# A nanobody against holo-[acyl-carrier-protein] synthase

The target was holo-[acyl-carrier-protein] synthase from Gammaproteobacteria.

Target sequence: MILGIGTDLIHKEKIKNIYSRYEERFLKKILSTEEQETFYTLPEGKKINFLCSSFAAKEALVKALGTGFRGIYPPDITLQKDDLGKPRLISNSLKDLDCHLSITNTDSYTLSFIVLEK

Starting nanobody, numbered sequentially rather than by an antibody scheme: EVKLVESGGGLVQPGGSLRLSCAASGFTVDLAIMGWYRQTPGKQRDLVADINYFGDTKYGDSVKGRFTISRDNTKNTVYLQMNSLKPEDTAVYYCAAVRLMGDRRIYWGQGTQVTVSS

The two are predicted to dock like this:
């Protein structure tokens, strides 16, 4: 049974500008501890795409939940890849839900889709 | 849908105090720059105070030291504590938000009247 769907389309320049201004404070606001470690190990050319992907996926998740970030905050959610390289979101708040995630990156945009099932 | 609802305005004597509240829905207040603006008839809205995603605050010169902006994340509400009120503080006070996650537009409340008079 589908509980909700969420999409998010972001300009990478938005994220790049915020990160340039706030640096680690922004990362701590959006990324889980595991994601922060991943961010720092990535090549420079891939850092913004990773940040945009996590940001967009978490925004789409909140839209699919329909509650905003009340009771679940972005750092409580971790973007990972499974054994097949497919992106997925991990959080204690999702343990009773099936969360299906797809992410597309272009030069200027990141697009995410989420379907939540119970 | 983003919605901001101000309350707490009214008539107060010079030197008195008021506390304004801004209840937000459709987003989480600590994932936005939240602000208070005020407007007298025929003039532009002036920044009174804002609080960013990290709790950093800014104040207009005429209110610095007298007004305090704060937020309560559990109530998803932002406050403006106004002390030592002067007749010059008479205005309509508006809550405003610029979201970190979501679009970049400014969202406004309906406003609440503050009148400082004998």
């Amino acid at each position: 049974m589908i509980l909700g769907i969420g999409t998010d389309l972001i300009h990478k320049e938005k994220i790049k500008n915020i990160y340039s201004r706030y640096e680690e404070r922004f990362l701590k606001k959006i990324l889980s501890t595991e994601e922060q470690e991943t961010f720092y190990t990535l090549p420079e050319g891939k850092k913004i795409n990773f940040l945009c992907s996590s940001f967009a996926a978490k925004e789409a998740l909140v839209k699919a939940l329909g509650t905003g970030f009340r009771g679940i905050y972005p750092p409580d959610i971790t973007l990972q890849k499974d054994d097949l390289g497919k992106p997925r979101l991990i959080s204690n708040s999702l343990k009773d839900l099936d969360c299906h995630l797809s992410i597309t990156n272009t030069d200027s945009y990141t697009l995410s889709f989420i379907v939540l099932e119970k | 849908e983003v919605k901001l609802v101000e309350s707490g305005g009214g008539l107060v004597q010079p030197g008195g105090s008021l506390r304004l509240s801004c209840a937000a829905s459709g987003f989480t207040v600590d994932l936005a720059i939240m602000g208070w603006y005020r407007q007298t008839p025929g003039k532009q809205r002036d920044l009174v105070a804002d609080i960013n995603y990290f709790g950093d605050t800014k104040y207009g010169d005429s209110v610095k030291g007298r007004f305090t902006i704060s937020r309560d994340n559990t109530k998803n509400t932002v406050y403006l504590q106004m002390n030592s009120l002067k007749p010059e503080d008479t205005a309509v006070y508006y809550c405003a938000a610029v979201r970190l996650m979501g679009d970049r537009r400014i969202y406004w409340g309906q406003g609440t009247q503050v009148t400082v008079s004998s």

All structures and effects on binding described here were predicted by computation, and none was measured in a laboratory.

## The loops around target K29

The first design examined T28->I + L31->E. Predicted binding was greatly diminished, and the starting nanobody remained the incumbent, or best design so far. In CDR1, T28 had only grazed the target, whereas L31 had rested against target K29, F69 and P74. The variant could not be placed reliably, but a charged glutamate was plausibly a poor match for that largely nonpolar patch.

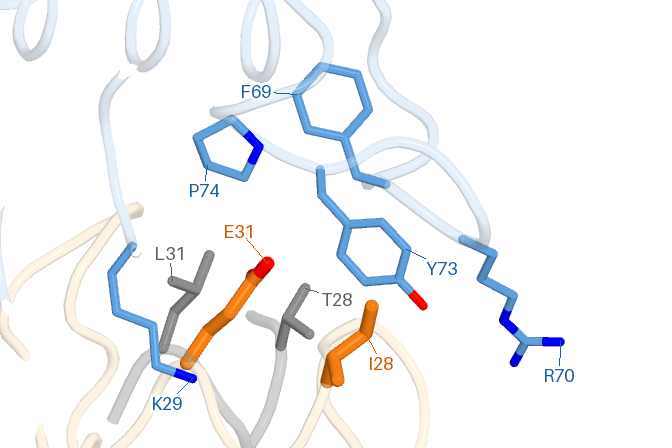
Binder swaps T28->I + L31->E near target K29, F69, Y73 and P74, with old side chains gray, new ones orange and target residues blue. Throughout, dashed lines are the polar contacts of just the one model drawn; the discussion ignores those that don't recur across predictions.

The combination T28->R + Y53->F + R104->G weakened the predicted interaction and was dropped. Binder T28 and R104 had been marginal to the interface, while Y53 in CDR2 had lain against target Y22 and made a backbone hydrogen bond with target K29. Phenylalanine lacks the tyrosine hydroxyl, a possible cost, although no dependable structure emerged to show it.

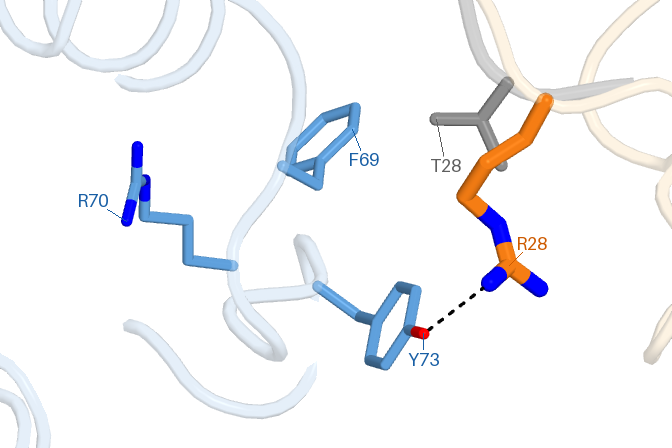
Binder swap T28->R beside target F69, R70 and Y73.

In the Y53->F + M101->L variant, modelled recognition of the target was poorer, so the incumbent stood. M101 in CDR3 had nestled among target I30, F55, K58, E59 and F69, and the new contacts were uncertain. The recurrence of Y53->F cast suspicion on that swap, but it was never tested alone.

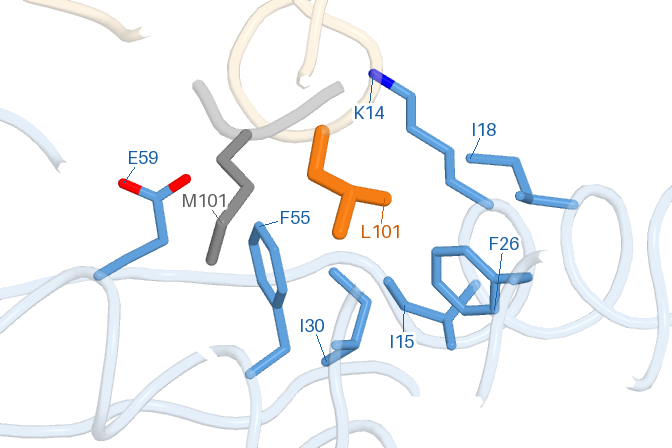
Binder swap M101->L among target I18, F26, I30, F55 and E59.

Carrying T28->M + M101->I, the binder was expected to attach less firmly, and neither swap was kept. Isoleucine branches next to the backbone and may have fitted between target I30 and F55 less easily than flexible methionine. With the complex poorly defined, an effect of lengthening peripheral binder residue 28 could not be excluded.

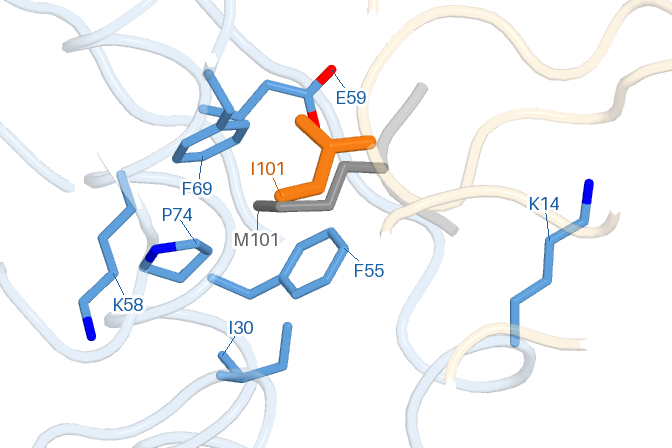
Binder swap M101->I near target I30, F55, E59 and F69.

With N52->L + Y53->V, predicted binding deteriorated sharply relative to the incumbent, which stayed. Binder N52 had just brushed target Y22, while Y53 had packed against it. No trustworthy arrangement was found, but valine was probably too short to replace the broad face of an aromatic ring.

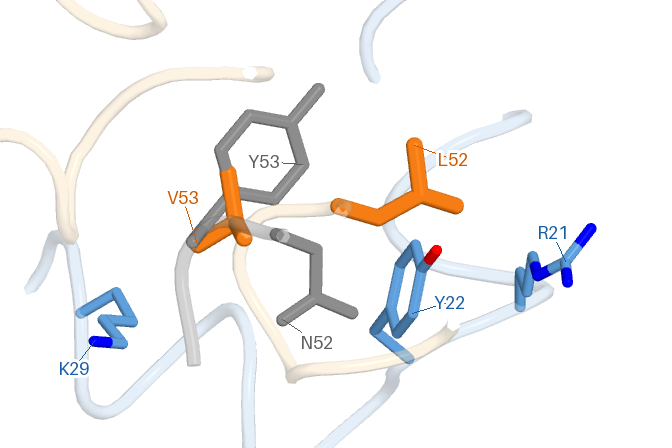
Binder swaps N52->L + Y53->V beside target R21, Y22 and K29.

The next design examined Y53->Q + D56->Q. Computed binding was diminished, and the pair was discarded. The swaps removed both the ring that met target Y22 and the negative charge that formed a salt bridge with target R25. Glutamine can hydrogen-bond but supplies neither feature, a reasonable explanation even though its own contacts were unresolved.

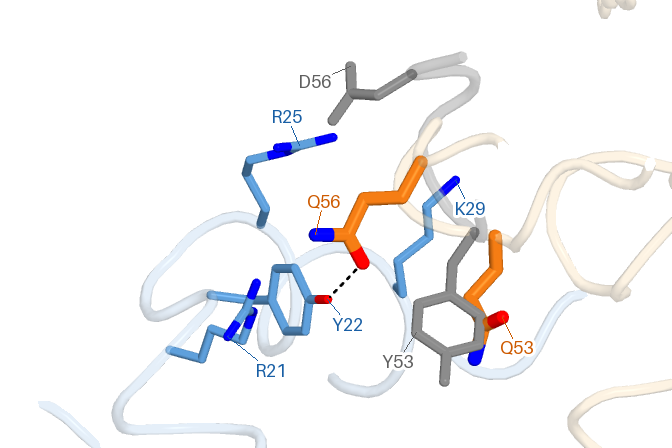
Binder swaps Y53->Q + D56->Q near target Y22, R25 and K29.

## The surface around target F26 and F55

The pair F54->L + G102->R severely weakened the modelled interaction and was rejected. Binder F54 had leaned on target Y22, R25 and F26, and G102 had made backbone hydrogen bonds with target K14 and E59. The variant found no convincing position. Leucine may have covered less surface, or arginine may have been unwelcome beside the positive target K14.

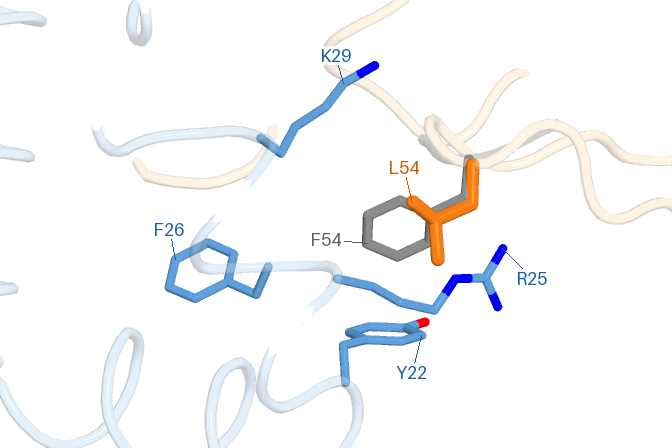
Binder swap F54->L, laid onto the earlier pose, with target Y22, R25, F26 and K29.

In the F54->M + M101->S variant, predicted recognition was poorer, and the incumbent was retained. Binder position 54 lost its ring, and small, polar serine replaced the methionine that had reached target I30, F55 and F69. Reduced nonpolar packing was the likely cause, though the new geometry remained in doubt.

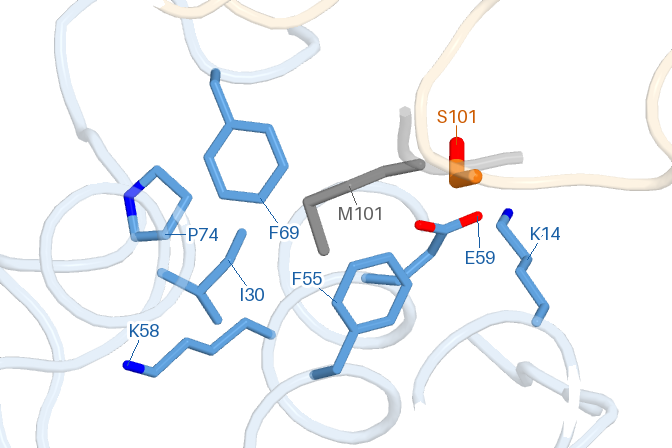
Binder swap M101->S, laid onto the earlier pose, with target I30, F55, E59 and F69.

Carrying T28->M + L100->V, the binder was expected to attach far less firmly, and the design was set aside. T28 had made little contact, but L100 in CDR3 had touched target I18 and F26 and made a backbone hydrogen bond with target K14. The shorter valine perhaps fell short of that surface, though the model was too uncertain to tell.

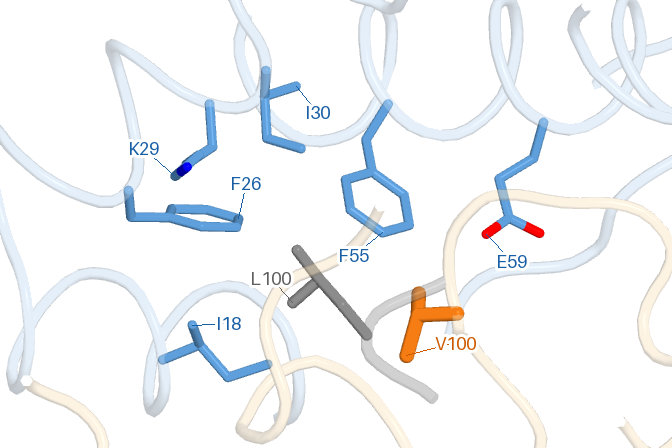
Binder swap L100->V near target I18, F26, I30 and F55.

With T28->R + L31->F + L100->Y, predicted binding improved, and this design became the incumbent. Binder R28 now lay against target Y73 and made a backbone hydrogen bond with it. F31 kept leucine's contacts with target K29 and P74 while exchanging F69 for Y73 and P75. Y100 left target K14, I18 and F26 for I30 and F55.

The whole binder shifted. Its N52 gained a hydrogen bond to target Y22, its F54 gained packing on target I18 and a backbone hydrogen bond with R25, and its G102 lost the bond to target K14. The larger side chains may have favored a new seating together. T28->R had also appeared in a losing design, so it was no guarantee of improvement.

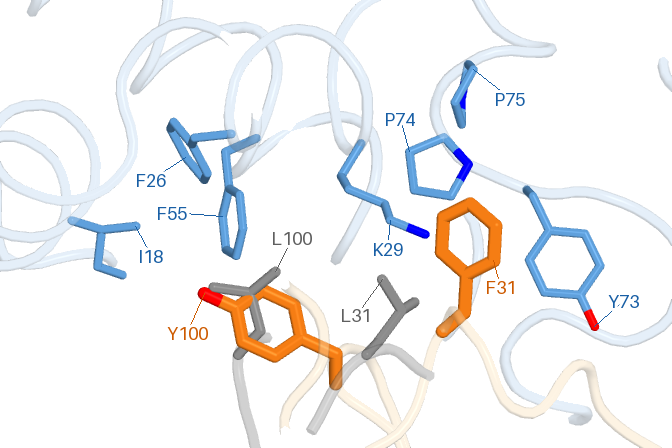
Binder swaps L31->F + L100->Y with target F26, K29, F55, Y73, P74 and P75.

Next came F27->L + F31->R + F54->E. Modelled binding was greatly diminished, and the incumbent held. Binder F27 had only skimmed target Y73, but F31 had covered target K29 and Y73 to P75, and F54 had sat among target I18, Y22, R25, F26 and K29. No clear complex resulted. Replacing well-packed rings with charges probably cost more than glutamate could recover from the nearby basic residues.

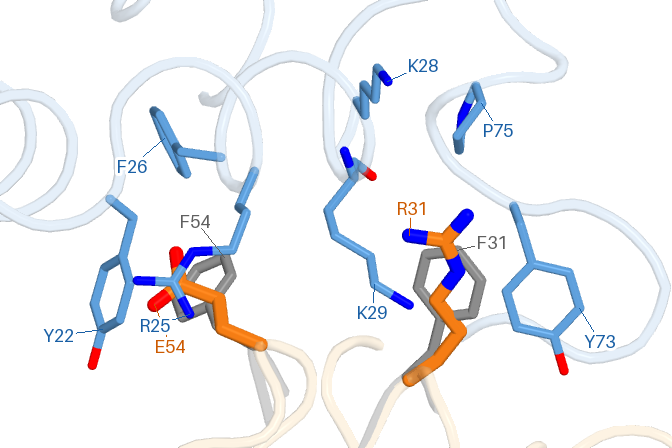
Binder swaps F31->R + F54->E, laid onto the earlier pose, with target Y22, R25, F26, K29 and Y73.

## CDR3 around target E59

The pair R99->F + G102->H strengthened the predicted interaction and was carried forward. Binder R99 had scarcely met target T67 and G68, whereas F99 packed against target G68 and R70 and formed a main-chain hydrogen bond with target F69. H102 preserved glycine's backbone bond to target E59, added a hydrogen bond to target D8, and lay against target D8, I10 and E59. Its compact, polar ring seemed well suited to this partly acidic patch.

Elsewhere, binder V2 and F27 reached target R70, and binder Y100 moved from target F55 to E59. Binder M101 lost touch with target P74, and binder R104 lost a salt bridge with target E59. Neither swap could be credited alone.

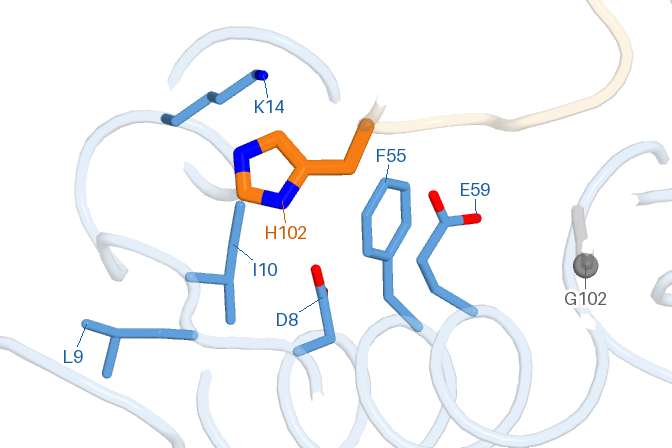
Binder swap G102->H, with the old binder laid onto the new pose, near target D8, I10 and E59.

In the F99->P + Y100->L + H102->G variant, computed recognition was essentially intact, but the incumbent was kept. P99 made no lasting contact, and G102 retained only the backbone bond to target E59. Y100 had packed against target E59, V62, K63 and G68 and hydrogen-bonded to the G68 backbone, whereas L100 met target I30. As the binder shifted, its F27 moved from target R70 to F69, its M101 gained target V62 but lost F69, and its D56 paired with target R25. The new contacts may have offset the losses.

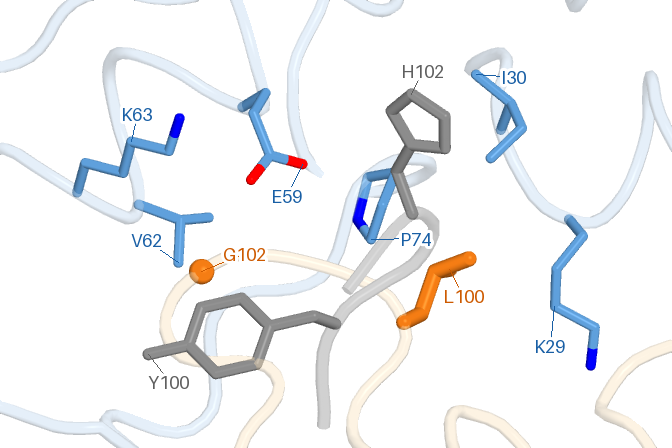
Binder swaps Y100->L + H102->G, with the old binder laid onto the new pose, near target I30, E59, V62 and K63.

Carrying F99->W + H102->W, the binder was expected to attach much less firmly, and both swaps were dropped. W99 found no steady partner, and W102 touched target V62 in place of D8, I10 and E59. In the shifted complex, binder Y100 lost target E59 and V62 and binder F27 lost target R70, although binder D56 bridged to target R25. The tryptophans were probably too bulky, singly or together, for the loop's previous seating.

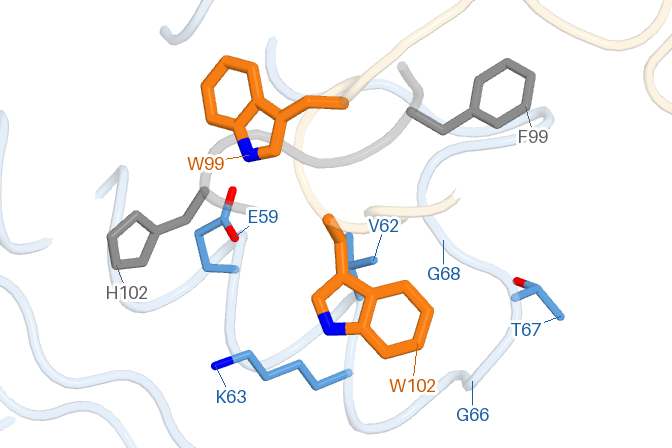
Binder swaps F99->W + H102->W, with the old binder laid onto the new pose, near target E59, V62, K63 and G68.

## The flanking loops and binder position 101

With F27->Y + D56->P, predicted binding deteriorated steeply, leaving the incumbent in place. Binder residue 27 moved from target R70 to Y73, binder V2 also lost R70, and binder F99 lost its packing on target G68 and its bond to F69. D56 had formed a salt bridge with target R21 and a hydrogen bond with target Y22, but proline kept only the packing against Y22. Either flank could have accounted for the decline.

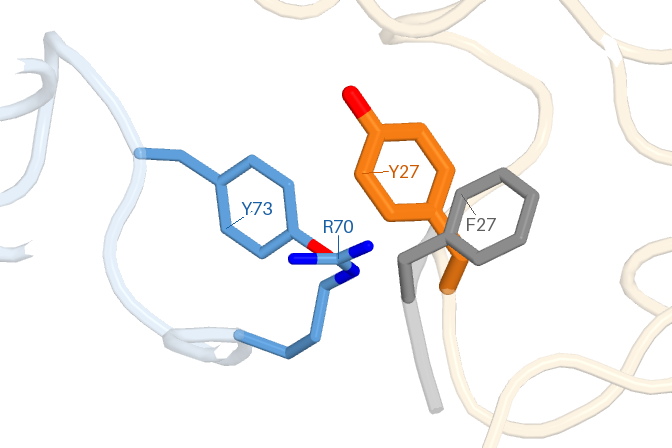
Binder swap F27->Y beside target R70 and Y73.

Another design examined G55->D + M101->L. Modelled binding was enhanced, and it became the incumbent. L101 kept methionine's contacts with target F55, E59 and F69, including the backbone hydrogen bond to E59, and added target I30. Binder H102 also gained target F55. Binder G55 had grazed target R25, while D55 had no stable partner, so contacts did not explain any contribution from it.

Leucine may have filled the nonpolar site more snugly, although its effect was not isolated. The same swap had lost earlier alongside Y53->F, which suggested that the accompanying swap or the surrounding loops mattered.

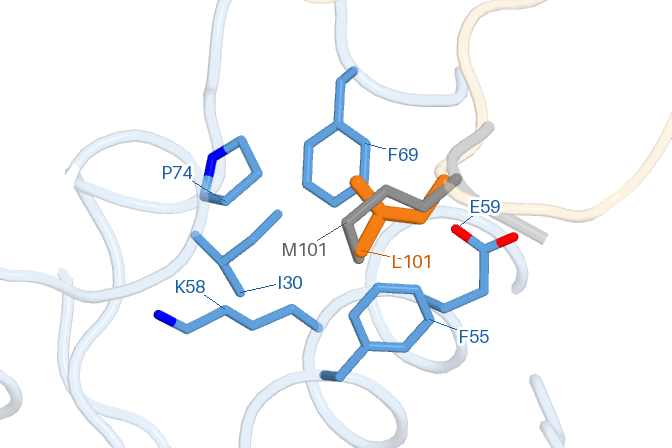
Binder swap M101->L among target I30, F55, E59 and F69.

The combination R28->N + D30->Y + L101->Q greatly weakened the predicted interaction and was not adopted. Binder residue 28 left target Y73 for F69. Y30 packed against target K29, F69, Y73 and P74 but gave up aspartate's salt bridge with K29. Q101 kept target F55 while trading I30, E59 and F69 for I15 and a main-chain bond to H11. The binder shifted, its F31 leaving target K29 for F55, E59 and F69, and its V2 and F27 losing target R70. Fresh contacts apparently could not make up for those lost.

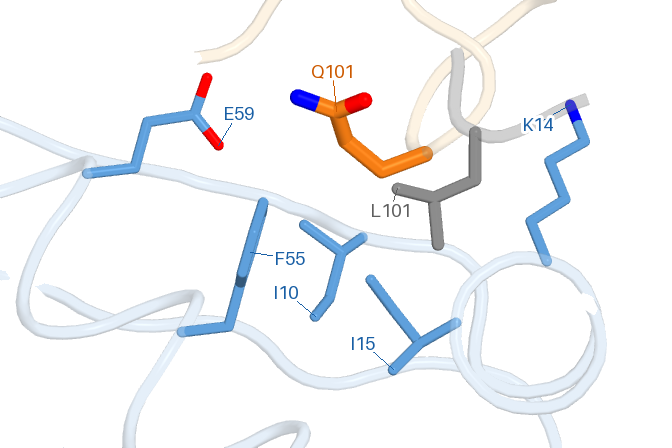
Binder swap L101->Q, with the old binder laid onto the new pose, near target I10, K14, I15, F55 and E59.

## The interface as a whole

The best design combined T28->R + L31->F + G55->D + R99->F + L100->Y + M101->L + G102->H and was predicted to bind far better than the starting nanobody.

Final sequence: EVKLVESGGGLVQPGGSLRLSCAASGFRVDFAIMGWYRQTPGKQRDLVADINYFDDTKYGDSVKGRFTISRDNTKNTVYLQMNSLKPEDTAVYYCAAVFYLHDRRIYWGQGTQVTVSS

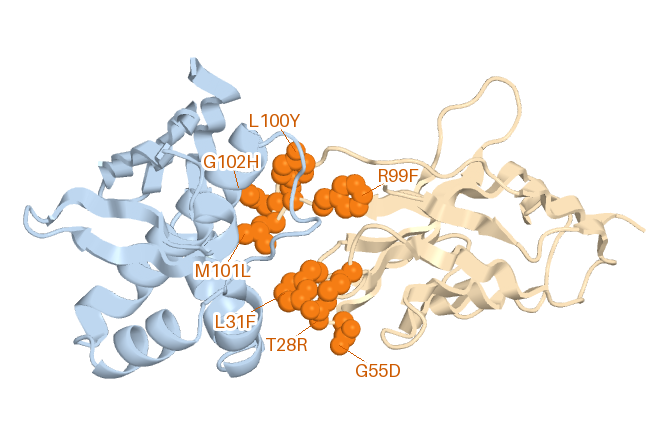
The whole final complex, with the target pale blue, the binder pale orange and side chains that differ from the start as orange spheres.

In CDR1 and CDR2, the predictions favored aromatic packing bordered by complementary charges. Binder F31 covered target K29 and Y73 to P75, with R28 alongside on Y73, while binder F54 lay among target I18, Y22 and F26. The acidic binder residues D30 and D56 paired with target K29 and R21, respectively. Binder Y53 rested on target K29, and binder V2 and F27 on target R70. Every design that replaced F27, D30, Y53, F54 or D56 fared worse, though always with other swaps present.

In CDR3, the predictions favored leucine or methionine at position 101, facing target I30, F55 and F69. Around it, binder F99 met target G68 to R70, Y100 met target E59, V62 and K63, and H102 met target D8 and E59. Those rings were replaceable as a group, since proline, leucine and glycine did about as well in a shifted pose.

The predictions argued against charged residues at binder positions 31 and 54, small or polar residues at 101, valine at 100, arginine at 102, and paired tryptophans at 99 and 102. Because swaps always came in groups, each preference was an inference from combinations.